The target is a bacterial MoaD/ThiS family protein: MAELKFFGYLADLVGTRKKEVNLEKPIPLREMLPSPFPETNIIILINEKVGGLDSLIQDEDSVVLMPILSGG

The starting binder is a nanobody, numbered sequentially along its chain: QLQLQESGPGLVKPSETLSLTCTVSGGSIGERYALWGWIRQPPGKGLEWIGDILYTGYAIYNPSLENRVTISVDTSKNQFSLKLSSVTAADTAVYYCARMRIDLEEDSEDSVRGQGTLVTVSS

Structure prediction before any mutation:
Amino acid sequence: MAELKFFGYLADLVGTRKKEVNLEKPIPLREMLPSPFPETNIIILINEKVGGLDSLIQDEDSVVLMPILSGG
Amino acid sequence: QLQLQESGPGLVKPSETLSLTCTVSGGSIGERYALWGWIRQPPGKGLEWIGDILYTGYAIYNPSLENRVTISVDTSKNQFSLKLSSVTAADTAVYYCARMRIDLEEDSEDSVRGQGTLVTVSS
Repeated sequence: MAELKFFGYLADLVGTRKKEVNLEKPIPLREMLPSPFPETNIIILINEKVGGLDSLIQDEDSVVLMPILSGG
Repeated sequence: QLQLQESGPGLVKPSETLSLTCTVSGGSIGERYALWGWIRQPPGKGLEWIGDILYTGYAIYNPSLENRVTISVDTSKNQFSLKLSSVTAADTAVYYCARMRIDLEEDSEDSVRGQGTLVTVSS
């Protein structure tokens, strides 16, 4: 399973802190998220490496989505 | 526990480069899933995010500042830094360094901010 974890306001936006998905083929991360989804001021880590909404997610990937550090 | 301390000149001349260092103690800058960032508050205004850096050196900047800003990390000194070039009076602010960390096992966020340092841009 691919695992997506959502932090900060992103958890409220998605309605969960965690989502697990079985993938038969790689798909863009954007297709696994509600639309519209924030395109700025977020950081996406895929297996601890920086990625983006257009990154292809494979089965067994660990995806962390978090907002940028803001004023507190 | 974790403490962040800003340091650098409190007075910078217009057109010069503002340079600040944040020293991290009681923790490691090499911590996974941590954002090390700079924010500022001009007098009488709200907080403005400047940028964040990961310990790997990957940085993301506020688009309004990105042409003038560089954030760097030095893991051996447990420090990260801010350089803001071509400053004007509009860059006068209290500058804070900060860390936001996530804990994947607890599904939680933890934020720490330094005390802040006033930088005045003046002739």

All structures and binding outcomes here are computed predictions, not measurements.

## Step 1: D107R

What happens when D107R reverses a charge in the binder's CDR3?

Result: Predicted affinity is lower. D107 forms a salt bridge with target K5 and lies against target R17, hydrogen-bonding to it through the binder's backbone. The variant cannot be placed reliably, possibly because these positive residues repel arginine. The starting design remains the parent sequence, the best so far.

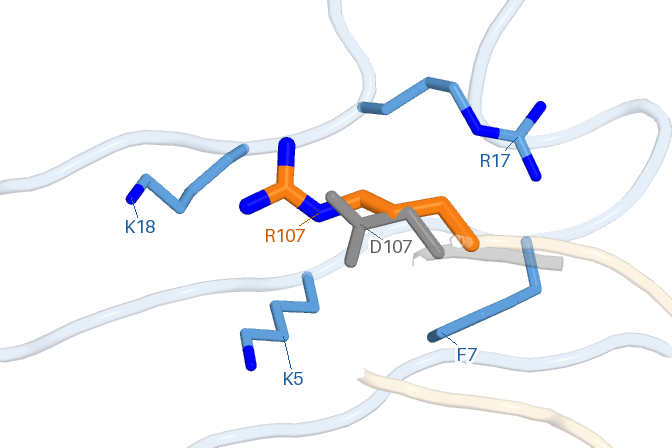
D107R beside target K5, F7, R17 and K18, with the old side chain gray, the new one orange and target residues blue. The close-ups each come from a single predicted structure, whose polar contacts are dashed; the text counts only contacts that most of the models share.

## Step 2: L35V and D103E

How does the binder fare with L35V in CDR1 and D103E in CDR3?

Result: It is far inferior by the score. In the parent sequence, L35 rests on the hydrophobic target residues I43, M66, I68 and L69, while D103 only grazes target F7. Shortening L35 seems the likelier cause, but the variant has no reliable pose and neither substitution is tested alone.

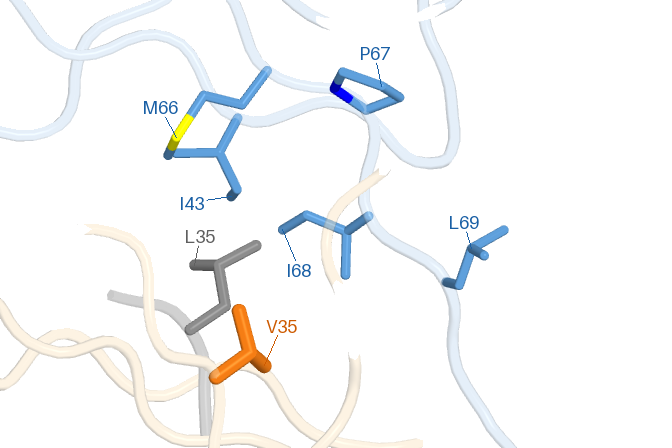
L35V near target I43, M66, I68 and L69.

## Step 3: Y58G

What follows when Y58G removes a side chain from the binder's CDR2?

Result: Predicted affinity is about the same, and the parent sequence stays. Tyrosine leans on target V50, which glycine hardly reaches. Other contacts shift too, but the ring appears dispensable.

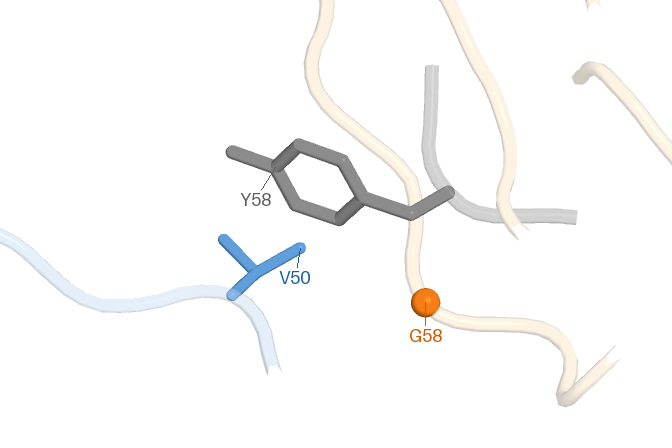
Y58G next to target V50.

## Step 4: D107F

Does an aromatic ring in the binder's CDR3, from D107F, help or hurt?

Result: The variant is superior by the score and becomes the parent sequence. Aspartate's salt bridge to target K5 and backbone hydrogen bond to R17 give way to packing against target K5, F7, R17 and K18. Binder L104 also reaches target V64. Lysine and arginine have long hydrocarbon stems, which probably join F7 in making a good seat for a ring.

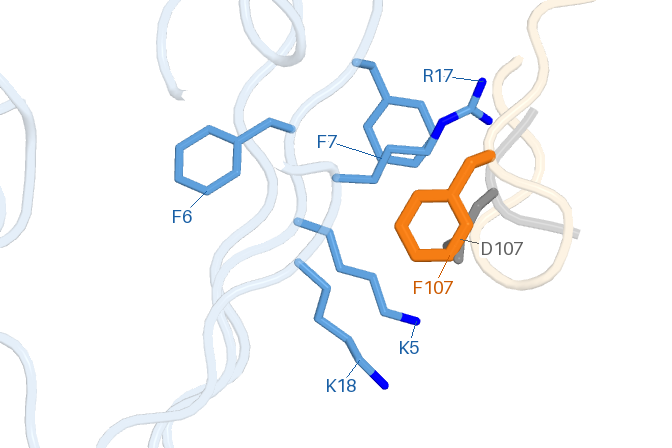
D107F among target K5, F7, R17 and K18.

## Step 5: L35F

What does a bulkier side chain, L35F, do in the binder's CDR1?

Result: It lowers predicted affinity. Phenylalanine keeps leucine's contacts with target I43 and M66 but loses I68 and L69. Binder D52 also loses its hydrogen bond to the target's L69 backbone. Although binder Y55 gains one to target E48, the ring seems too large for a close fit.

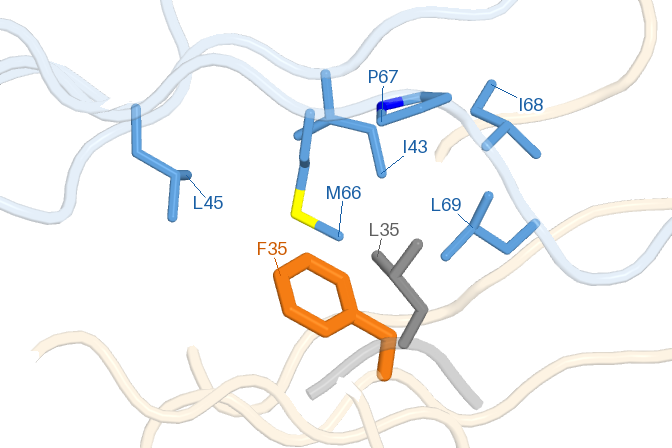
L35F with target I43, L45, M66, I68 and L69.

## Step 6: Y33E

How does Y33E, which adds an acid to the binder's CDR1, compare with the parent sequence?

Result: Predicted affinity is much lower. Y33 lies across target L45, E48 and V64, whereas the variant has no dependable placement. Glutamate probably gives up that packing while bringing a like charge toward E48.

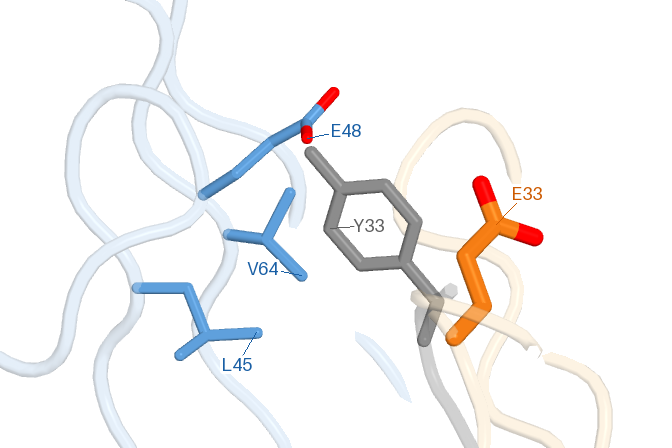
Y33E laid onto the earlier design's pose, beside target L45, E48 and V64.

## Step 7: D52R

What is the effect of the charge reversal D52R in the binder's CDR2?

Result: By the score, this variant is far inferior. D52 touches target L69 and hydrogen-bonds to its backbone, and arginine moves both interactions to target I68. Binder R32, Y33 and L35 each lose some packing, suggesting that the long side chain unsettles CDR1.

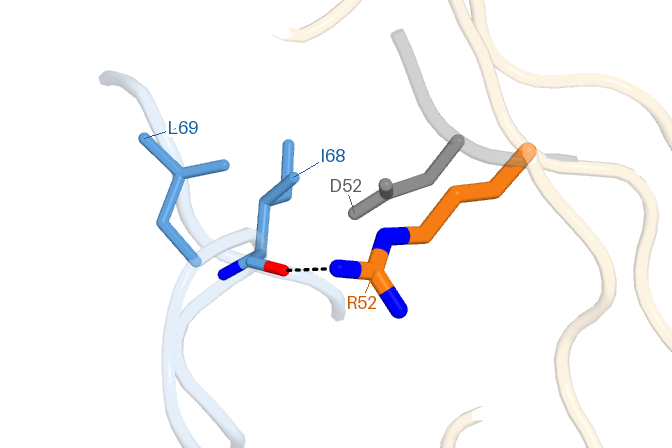
D52R beside target I68 and L69.

## Step 8: F107Q

How does the binder respond to F107Q, which exchanges a CDR3 ring for an amide?

Result: Its predicted affinity is lower. Glutamine still meets target K5, F7 and R17 and adds hydrogen bonds with R17, but lacks phenylalanine's contact with target K18. The polar bonds apparently do not repay the loss of a broad nonpolar face.

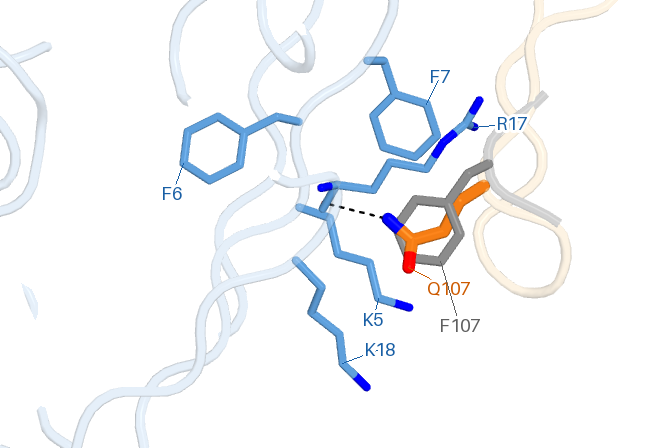
F107Q among target K5, F7, R17 and K18.

## Step 9: Y33L and I60L

What comes of placing leucines in the binder's CDR1 and CDR2, with Y33L and I60L?

Result: The pair is far inferior by the score. Tyrosine's packing on target L45, E48 and V64 dwindles to a light touch on L45. Where I60 sits against target I68, L60 only skims I42, I43 and I68. Both sites loosen, so the loss cannot be assigned to either one.

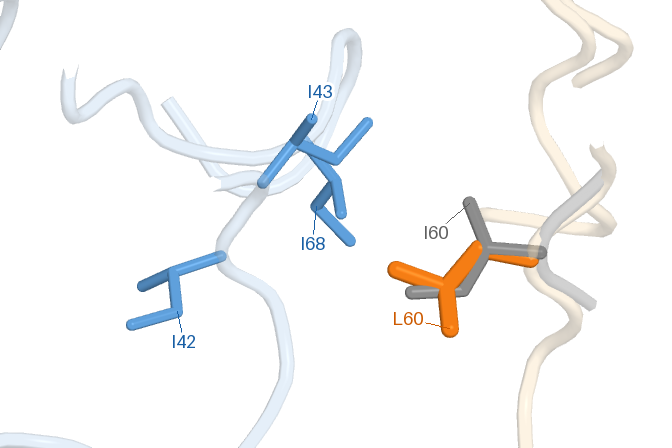
I60L near target I42, I43 and I68.

## Step 10: Y33L and D52E

What if the binder combines Y33L with D52E, a longer acid in CDR2?

Result: Predicted affinity is lower than for the parent sequence. L33 has no stable contact in place of tyrosine's. E52 preserves aspartate's hydrogen bond and packing with target L69, but binder L35 loses target I68 and L69. New hydrogen bonds elsewhere seem not to compensate, and either substitution could contribute.

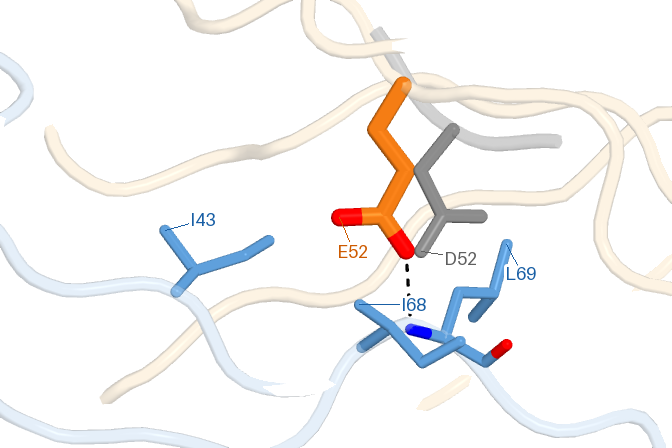
D52E with target I43, I68 and L69.

## Step 11: L35F and F107L

How does the binder fare when L35F in CDR1 accompanies F107L in CDR3?

Result: It is inferior by the score. F35 gains target L45 but again loses I68 and L69. L107 keeps target K5 and R17 while giving up F7 and K18. Since L35F is unfavorable alone, the effect of F107L remains uncertain.

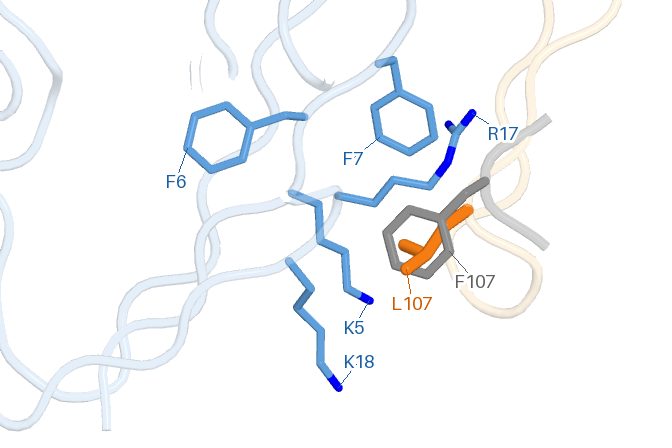
F107L beside target K5, F7, R17 and K18.

## Step 12: L35T and F107Y

What happens when L35T and F107Y bring hydroxyl groups into the binder's CDR1 and CDR3?

Result: Together they lower predicted affinity. Of leucine's partners, the smaller, more polar threonine retains only target I43. Y107 keeps target K5, F7 and R17 but not K18, and binder L104 loses its backbone hydrogen bond to K5. Reduced packing at either position could be responsible.

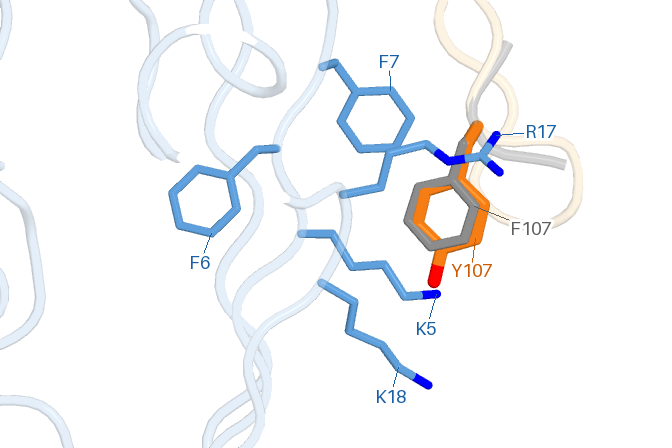
F107Y among target K5, F7, R17 and K18.

## Step 13: I102V

Does trimming one carbon from the binder's CDR3 with I102V make a difference?

Result: Predicted affinity is higher, and I102V joins the parent sequence. Valine meets target F7 and M66 just as isoleucine does. Elsewhere, binder Y33 gains target M66 and binder R32 loses its packing against target E48. These contacts do not clearly explain the improvement.

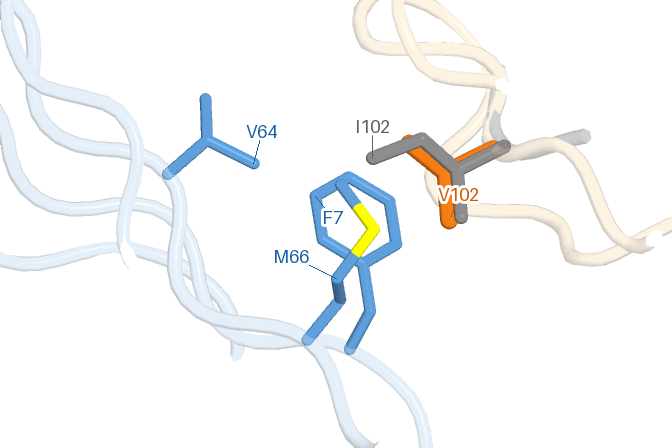
I102V near target F7, V64 and M66.

## Step 14: R101K and S111Y

What do R101K and S111Y, both in the binder's CDR3, do together?

Result: The variant is superior by the score, so both enter the parent sequence. Position 101 has no lasting target contact as arginine or lysine. S111 has none either, but Y111 reaches target L69. Covering that leucine is a plausible source of the gain, although no variant separates the two substitutions.

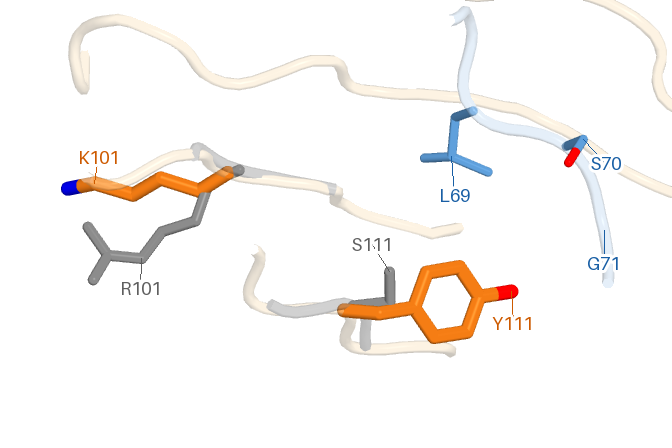
S111Y and R101K with target L69, S70 and G71.

## Step 15: L35F and D52M

How does the binder respond to L35F in CDR1 with the nonpolar D52M in CDR2?

Result: Much lower predicted affinity follows. F35 trades target I68 and L69 for L45. M52 touches target I43 and I68 but lacks aspartate's hydrogen bond and packing with L69, a residue that binder A98 also loses. This joint retreat from L69 may explain the large drop.

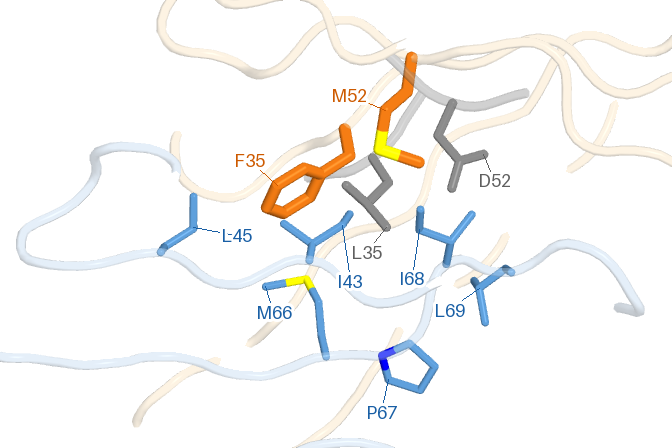
L35F and D52M near target I43, L45, M66, I68 and L69.

## Step 16: D52E

What does D52E do on its own in the binder's CDR2?

Result: It leaves the design inferior by the score. Glutamate keeps aspartate's interactions with target L69 and adds target I43 and I68. However, binder L35 and I60 both lose I68, and binder Y33 loses target V64. Even with the charge unchanged, extra length appears to displace neighbors.

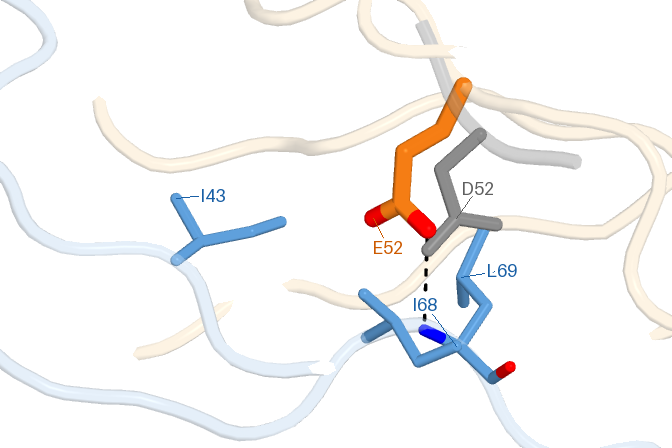
D52E beside target I43, I68 and L69.

## Step 17: I60F and L104R

What is the outcome of I60F in the binder's CDR2 with L104R in CDR3?

Result: Predicted affinity is far lower. F60 keeps target I43 but exchanges I68 for V50. R104 gains a salt bridge to target E3 and a hydrogen bond to target S62, yet loses leucine's contact with target F7 and brings its charge close to target K5. Lost packing and repulsion may outweigh the new bonds, though each substitution's share is unknown.

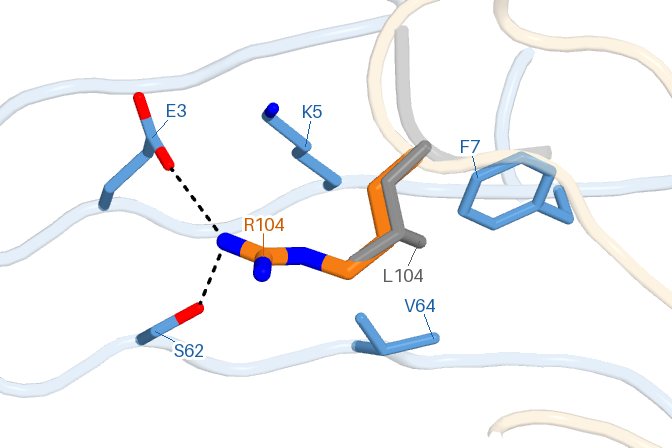
L104R among target E3, K5, F7, S62 and V64.

## The final design

The best design comes from step 14. It carries R101K, I102V, D107F and S111Y, has a confidently modelled interface, and is far superior to the start by the score.

Its sequence is: QLQLQESGPGLVKPSETLSLTCTVSGGSIGERYALWGWIRQPPGKGLEWIGDILYTGYAIYNPSLENRVTISVDTSKNQFSLKLSSVTAADTAVYYCARMKVDLEEFSEDYVRGQGTLVTVSS

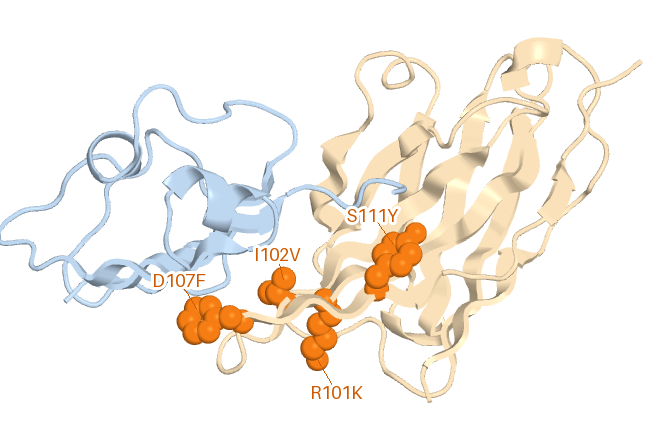
The whole final complex, with the target pale blue, the binder pale orange and side chains that differ from the start as orange spheres.

## What this target wants from a binder

The predictions favor close nonpolar packing over target I43, M66, I68 and L69. On the binder, that means leucine at 35, isoleucine at 60, and a short aspartate at 52 that hydrogen-bonds to the L69 backbone. Tyrosine at 111 adds cover on L69, although its benefit is seen only alongside R101K. Tyrosine at 33 spans target L45, E48 and V64, while the ring at 58 seems optional.

Around target F7, the predictions favor valine at binder position 102, leucine at 104 and phenylalanine at 107, where packing against target K5, F7, R17 and K18 is preferred to a salt bridge. The evidence for positions 60 and 104 comes only from paired substitutions.

The predictions disfavor a ring at binder position 35, longer side chains at 52, an acid at 33, and arginine near target K5 and R17. In these variants, new polar bonds generally do not make up for lost packing.